A minibinder against tRNA-(Ms[2]io[6]A)-hydroxylase

The target is a tRNA-modifying enzyme from Gammaproteobacteria, tRNA-(Ms[2]io[6]A)-hydroxylase, or possibly one domain of it. The site is largely helical, with leucines, methionines and aromatic rings set among charged side chains.

The target sequence is: MSLLYRYVDQPFLLSKMSQLAREELLHFEQVVALMESRGVAYQHLTASRYAEGLRRHLRSNDPERLIDVLIIGALIEARSCERFACLIPYLDEELAKFYRTLVKSEGRHFEDYLLLARQQTQNSIDERIAFCSA

The starting binder, 75 residues long, is: MSSFDEFSLPEFVQEIAAGGGDLEFFIIAEEVIKKIKTLEELDKFLKIVEKFADDDSENSKNILRKLEKLKKKLQ

Predicted complex (target, then binder):
């Protein structure tokens, strides 16, 4: 719990991240309900290689570390959007409708992450985004 | 691996999102396998699964095995 307030001097960051956390927890609850309703077995999850690969680029000290964490968040959301967009044509009507709504939400999360990252510095982060995404 | 006491709020949110994405992947793959009727559909979906299966979990391996079995049946 204490780590959730590391950046207490940035109330806009904390407020926005709290909103994102609530939306991600709701999404997770909806996914669990969907798995249960369709009889999909819940199994042990392992760490994502994509997310682990992105985190290899984290700089060690703030504010650079925070900028990198926020860029990584944006990249995770962007990949999720791309993944679901590719899959929607294969889904039944119920799932397709659910994931079209989700793709819109993840698009907003992507934008929110980038906004927060840009707020951490007066410098452009575009080269850093390109580096992290390469 | 960093300790639990070093997770910031942004890092916590990212862990939830990554976990949810993996669960969704398995849900989607199982439903799609039920509806694949042609080798063309299967080959397209197999490429999607391979591209976006970032996870070495047994669930990812199981889905890929199911797709390979279906491919042999459709051939």
């Amino acid at each position: 719990m204490s780590l959730l307030y590391r950046y207490v001097d940035q109330p806009f960051l904390l407020s926005k991240m709290s909103q994102l956390a609530r939306e991600e927890l709701l999404h997770f609850e909806q996914v669990v309900a969907l798995m249960e309703s369709r009889g999909v077995a819940y199994q042990h999850l392992t760490a994502s290689r994509y997310a682990e690969g992105l985190r290899r680029h984290l700089r060690s000290n703030d504010p650079e570390r925070l900028i990198d964490v926020l860029i990584i968040g944006a990249l995770i959301e962007a990949r999720s959007c791309e993944r679901f967009a590719c899959l929607i044509p294969y889904l039944d009507e119920e799932l397709a409708k659910f994931y079209r709504t989700l793709v819109k939400s993840e698009g907003r999360h992507f934008e929110d992450y980038l906004l927060l990252a840009r707020q951490q510095t007066q410098n452009s982060i575009d080269e850093r985004i390109a580096f992290c995404s390469a | 691996m960093s300790s639990f006491d070093e997770f910031s709020l942004p890092e916590f949110v990212q862990e939830i999102a990554a976990g949810g994405g993996d669960l969704e992947f398995f849900i989607i793959a199982e439903e799609v396998i039920k509806k694949i009727k042609t080798l063309e559909e299967l080959d397209k979906f197999l490429k999607i699964v391979e591209k976006f299966a970032d996870d070495d979990s047994e669930n990812s391996k199981n889905i890929l095995r199911k797709l390979e079995k279906l491919k042999k049946k459709l051939q």

The binder's first helix makes most of the contacts, with help from the second. All structures and binding effects here come from computation, not experiment. Each step is compared with the reference, the best design so far, which changes only when a step improves on it.

The first step tries Q14P, and predicted binding holds steady. In the first helix, the binder's Gln14 hydrogen-bonds to the backbone of target Val69 and lies against Gly73 and Ile76. Proline gives up that bond and Ile76, keeps Gly73 and reaches target Tyr113, apparently an even trade.

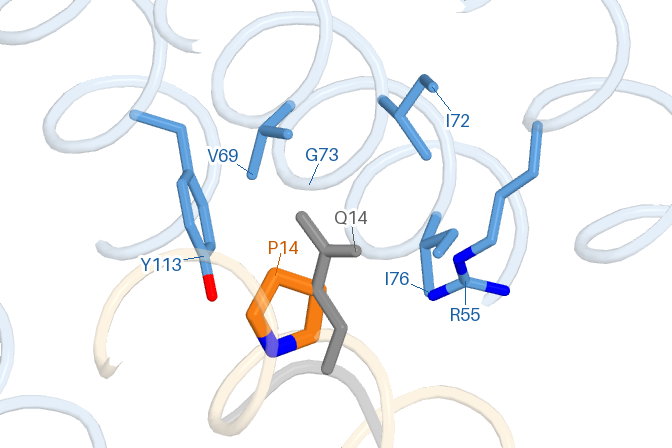
Q14P near target Val69, Gly73, Ile76 and Tyr113, with the old side chain gray, the new one orange and target residues blue. These views use one predicted model apiece and draw its polar contacts as dashes; the description keeps to bonds found in a majority of the models.

Once L23M is introduced, the modelled interaction is essentially unaltered. The binder's Leu23 sits among target Phe28, Val31, Met35, Tyr42 and Leu45. Methionine loses Val31 and Met35 but keeps the rest, so this greasy patch seems to accept a more flexible hydrophobe.

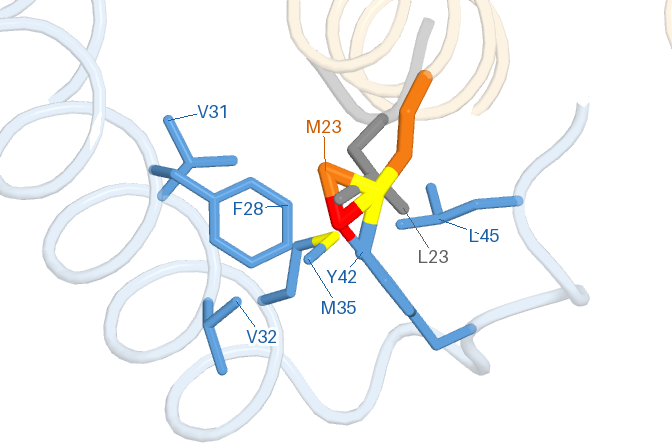
L23M among target Phe28, Val31, Met35, Tyr42 and Leu45.

Predicted binding after F52R is weaker. From the binder's second helix, Phe52 rests against target Glu82, Arg83 and Cys86. The arginine variant cannot be placed reliably, so its contacts are unknown, but exchanging a ring for a positive charge beside target Arg83 is plausibly unfavorable.

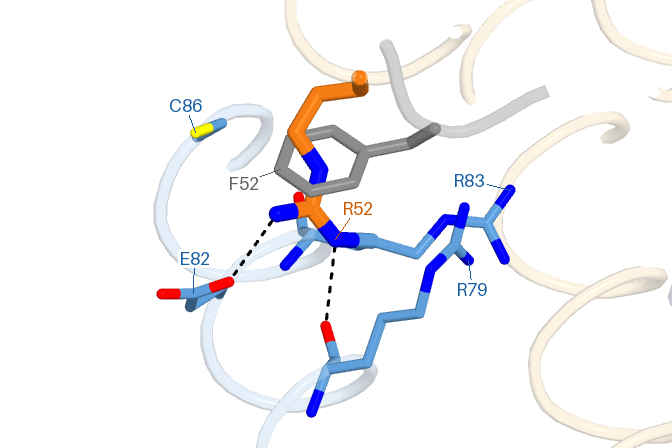
F52R with target Arg79, Glu82, Arg83 and Cys86.

Next come F12Q and I27V, and computed binding holds. Binder position 12 has no persistent contact with either side chain. At 27, isoleucine touches target Leu34 and Met35, while the smaller valine touches Val40 instead, with little net effect.

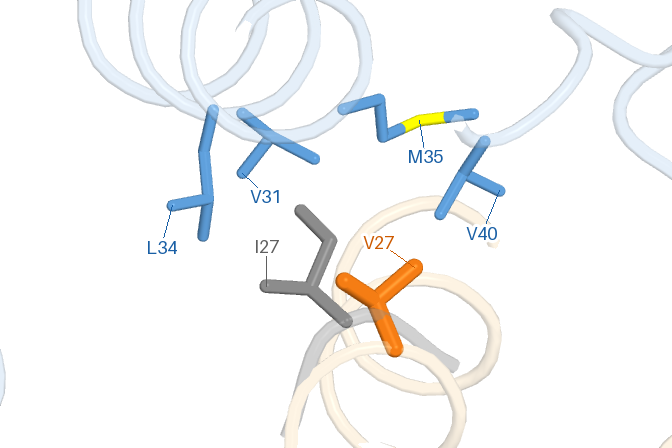
I27V beside target Val31, Leu34, Met35 and Val40.

With F4Y and D5A, predicted binding moves in neither direction. Both lie in the binder's N-terminal loop, where Phe4 has no stable partner and Asp5 only grazes target Leu3. Neither replacement engages the target, which fits the outcome.

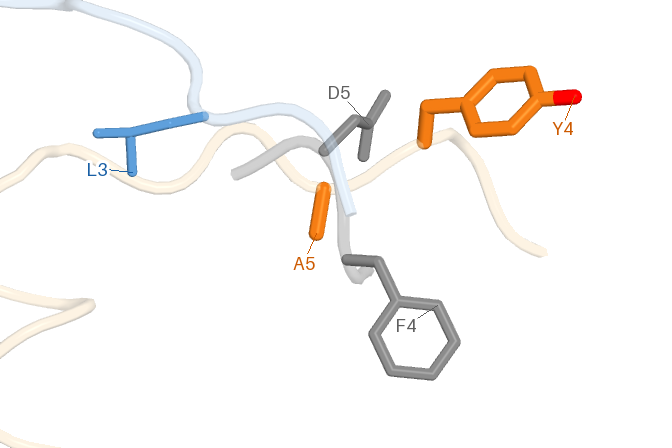
D5A and F4Y with target Leu3.

Against the target, the I28L and I48V form is predicted to outperform the reference. The binder's Leu28 occupies the same hydrophobic pocket as isoleucine did, lined by target Phe84, Leu87, Leu91 and Tyr99. In the second helix, Val48 keeps target Tyr90 and adds Cys86, while binder Phe45 also reaches Tyr90. Better nonpolar fit may outweigh the loss of salt bridges from binder Asp54 and Asp56, though neither mutation can be credited alone. Both are carried forward.

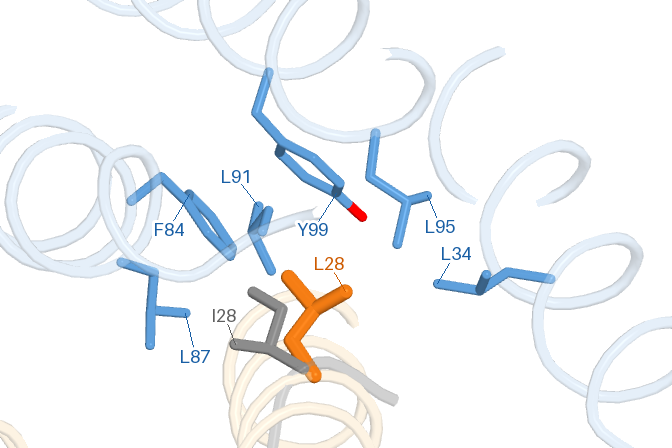
I28L among target Phe84, Leu87, Leu91, Leu95 and Tyr99.

The following step tries F7V and K51Q, and binding stays level in the model. In the binder's N-terminal loop, Val7 settles against target Leu3, which phenylalanine only brushed. Gln51 forfeits the lysine's salt bridge to target Glu82. Either both effects are small or they cancel.

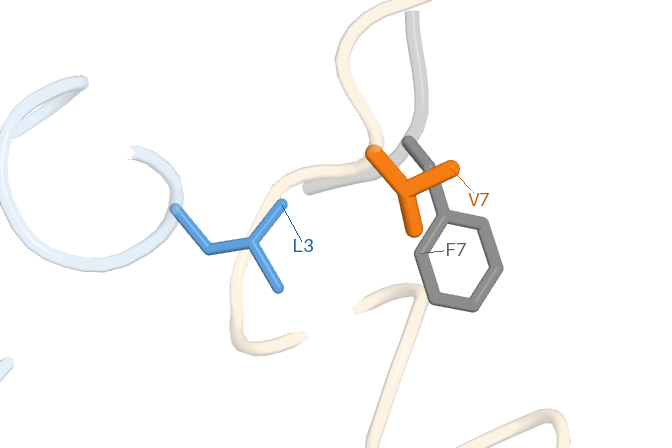
F7V next to target Leu3.

Once F4Y is introduced on its own, the predicted interaction remains much as it was. The binder's Phe4 skims target Ser2, whereas tyrosine lies against Arg65. Finding a new partner to no benefit suggests that this loop position contributes little.

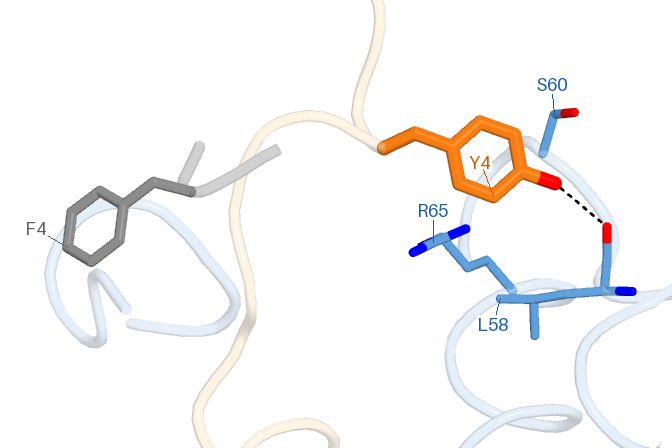
F4Y with target Leu58, Ser60 and Arg65, the old binder overlaid on the new pose.

Modelled binding after E24D and D55G is weaker. The binder's first-helix Glu24 lies against target Val31 and Phe84 and hydrogen-bonds to His27 and Tyr99. Aspartate, a methylene shorter, stays in the pocket but makes neither bond. Gly55 removes only a glancing loop contact with target Arg49. Lost reach at 24 is the likelier cause, though the pair is not separated.

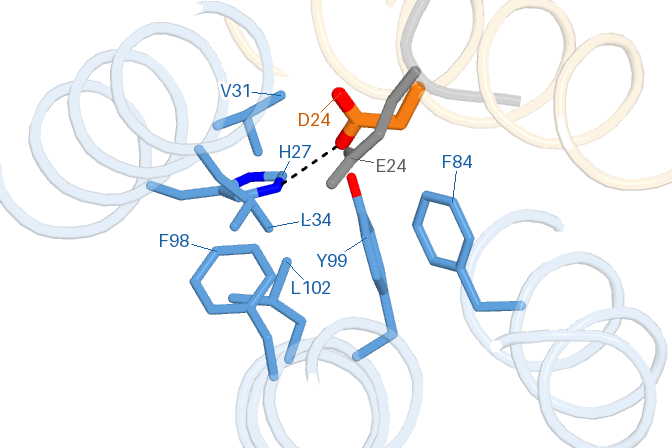
E24D among target His27, Val31, Phe84 and Tyr99.

Next is G20F, and predicted binding improves. With no side chain, the binder's Gly20 only just meets target Phe28 and Val31. Phenylalanine extends from the first helix onto target Leu25 and Phe28, probably burying hydrophobic surface that glycine left uncovered. This mutation stands alone, so it earns the credit, and it joins the reference.

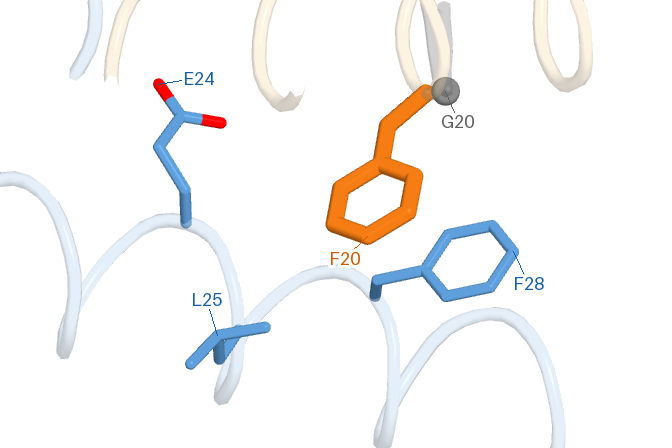
G20F against target Glu24, Leu25 and Phe28.

With F4I and P10L, computed binding goes down. The binder's Ile4 loses the contact with target Leu3 that phenylalanine makes in this reference. Leu10 keeps the proline's partner, target Met17, and adds Tyr113, but neighboring binder Ser8 and Leu9 lose their hold on target Tyr7, Leu4 and Met17. Proline may help set the start of the first helix, although either mutation could be responsible.

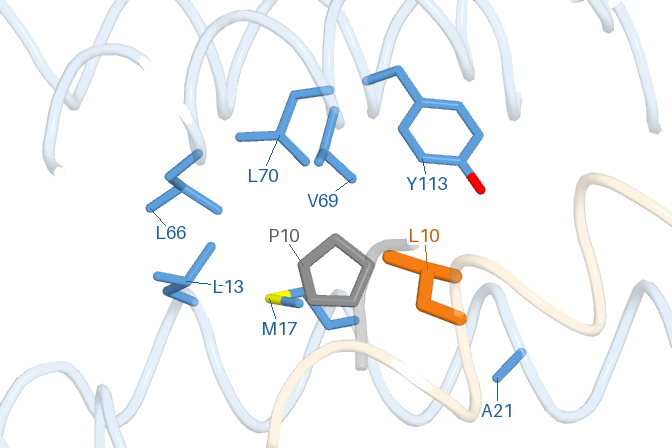
P10L near target Leu13, Met17, Leu66 and Tyr113.

The L23Q and E24D form is predicted to perform worse than the reference. The binder's Gln23 puts a polar amide in a hydrophobic patch and loses target Phe28. Asp24 again misses the hydrogen bond to target Tyr99, bonding to Tyr42 instead. Both changes could plausibly cost something.

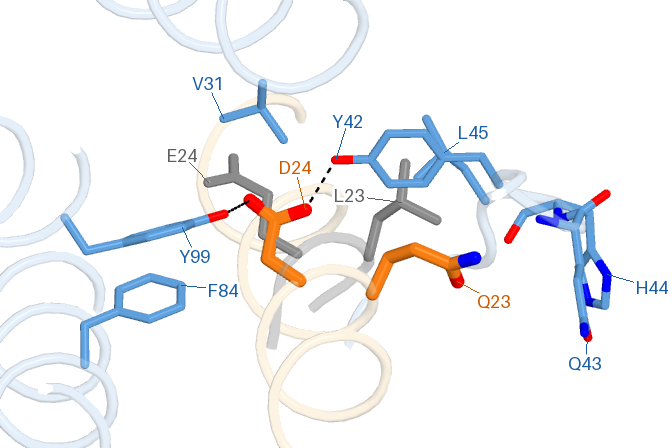
E24D and L23Q with target Val31, Tyr42, Leu45, Phe84 and Tyr99.

Another step tries Q14M and E24P, and binding drops in the model. The binder's Met14 touches target Val69 and Ile72 but loses Gly73, Ile76 and Tyr113, along with the glutamine's hydrogen bonds to Arg55 and the Val69 backbone. Pro24 stays against target Val31 and Phe84 but cannot hydrogen-bond to Tyr99, and it may strain the helix. The blame cannot be divided.

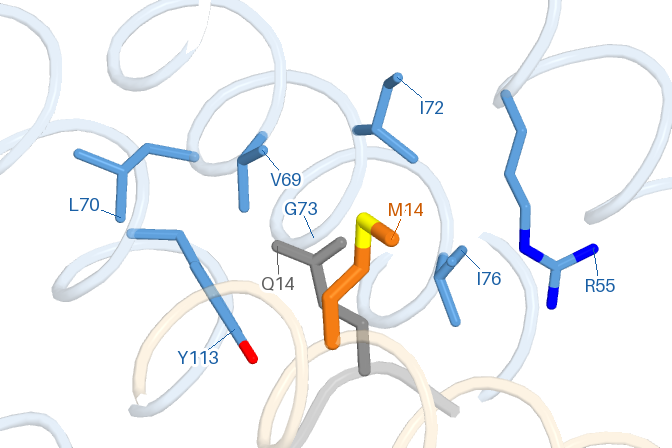
Q14M near target Arg55, Val69, Ile72, Gly73, Ile76 and Tyr113.

Once Q14R is introduced, the predicted interaction weakens. Of the glutamine's target partners, arginine retains only Ile76, and binder Ser8 and Leu9 lose contacts too. Since proline was tolerated here, lost hydrogen bonds are probably not the whole explanation. A long, charged side chain seems ill-suited to the close approach at target Gly73.

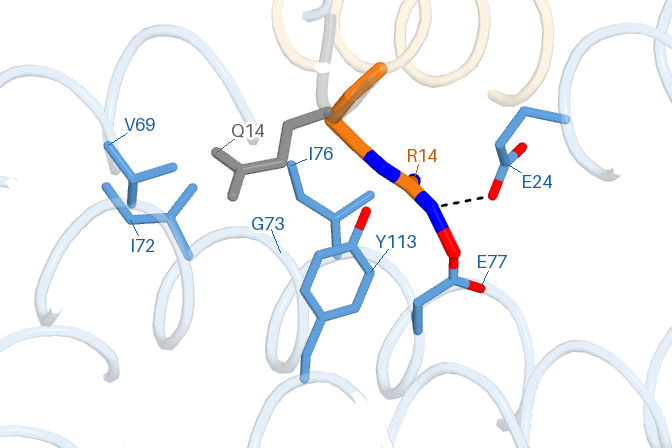
Q14R with target Val69, Gly73, Ile76, Glu77 and Tyr113.

Predicted binding after F20W and F45Y is much weaker. The binder's Trp20 still meets target Leu25 and Phe28, and Tyr45 still meets Leu87 and Tyr90. Only binder Leu23 loses a partner, target Phe28, so the contacts do not explain so large a fall. Crowding by the indole or burial of the new hydroxyl is possible.

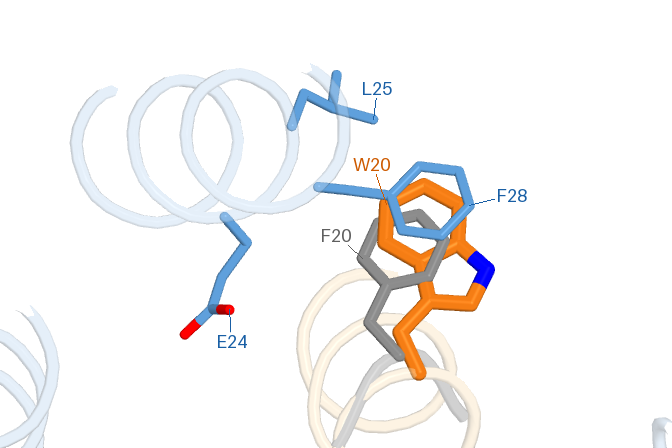
F20W beside target Glu24, Leu25 and Phe28.

Next come F7A and E30K, and modelled binding worsens. The binder's Ala7 no longer reaches target Leu3, as both phenylalanine and valine can. First-helix position 30 only skims target Gln43 with either charge. Binder Phe20 and Leu23 also lose target Leu25 and Phe28 respectively, so the cost may be spread beyond the mutated sites.

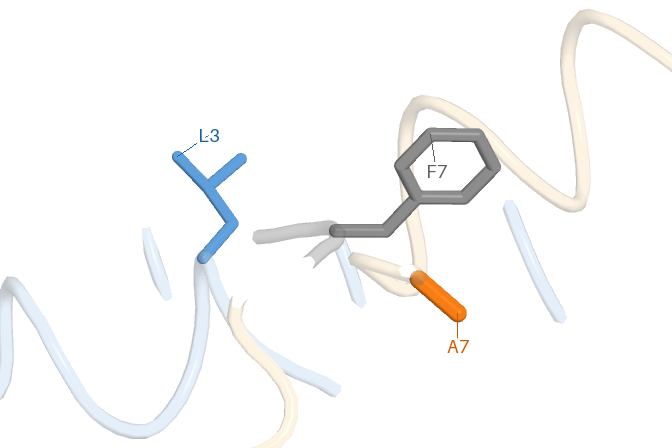
F7A with target Leu3.

With Q14P and I27F, predicted binding goes up. The binder's Pro14 again gives up hydrogen bonding and sits against target Gly73 and Tyr113, while binder Pro10 gains Tyr7, Leu13 and Leu66. Phe27 keeps target Met35 and exchanges Tyr42 for Arg38, Val40 and Leu95, spanning more surface than isoleucine. The earlier neutral result for Q14P points toward the new ring, but that was on a different background, so the credit stays with the pair. Both are kept.

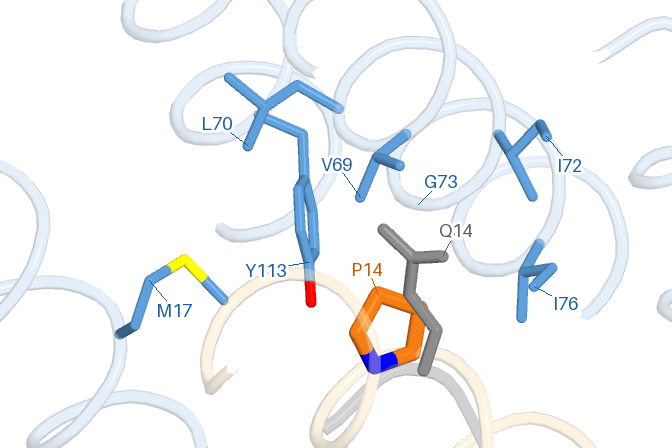
Q14P near target Val69, Gly73, Ile76 and Tyr113.

The best design overall carries Q14P, G20F, I27F, I28L and I48V. It is predicted to bind far better than the start, with a confidently modelled interface.

Its sequence is: MSSFDEFSLPEFVPEIAAGFGDLEFFFLAEEVIKKIKTLEELDKFLKVVEKFADDDSENSKNILRKLEKLKKKLQ

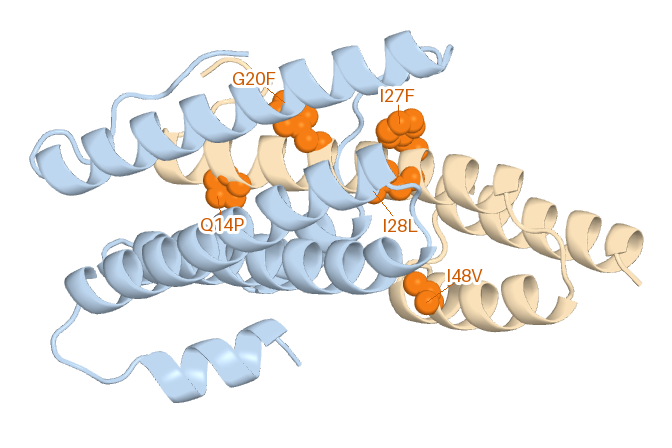
The final complex, with the target pale blue, the binder pale orange and side chains that differ from the start as orange spheres.

The predictions favor a first helix with a well-fitted hydrophobic face: phenylalanine at binder position 20 against target Leu25 and Phe28, leucine or methionine at 23 by Tyr42 and Leu45, phenylalanine at 27 over Met35 and Val40, and leucine at 28 in the Phe84 and Tyr99 pocket. Among these, binder position 24 appears to need glutamate, long enough to hydrogen-bond to target Tyr99. Nearer the helix start, the model favors proline at 10, and proline or glutamine at 14 against target Gly73.

On the second helix, the favored design has Phe45 and Val48 against target Tyr90, and Phe52 over Arg83 and Cys86. Its salt bridges include binder Glu11 to target Arg55 and Arg65, and binder Asp22 to target Arg79 and Arg83, though neither residue was varied.

The clearest things to avoid, by these predictions, are arginine at binder position 14 or 52 and the combination of Trp20 with Tyr45. On the weaker evidence of other paired mutations, the model also disfavors aspartate or proline at 24, glutamine at 23, methionine at 14, leucine at 10 and alanine at 7.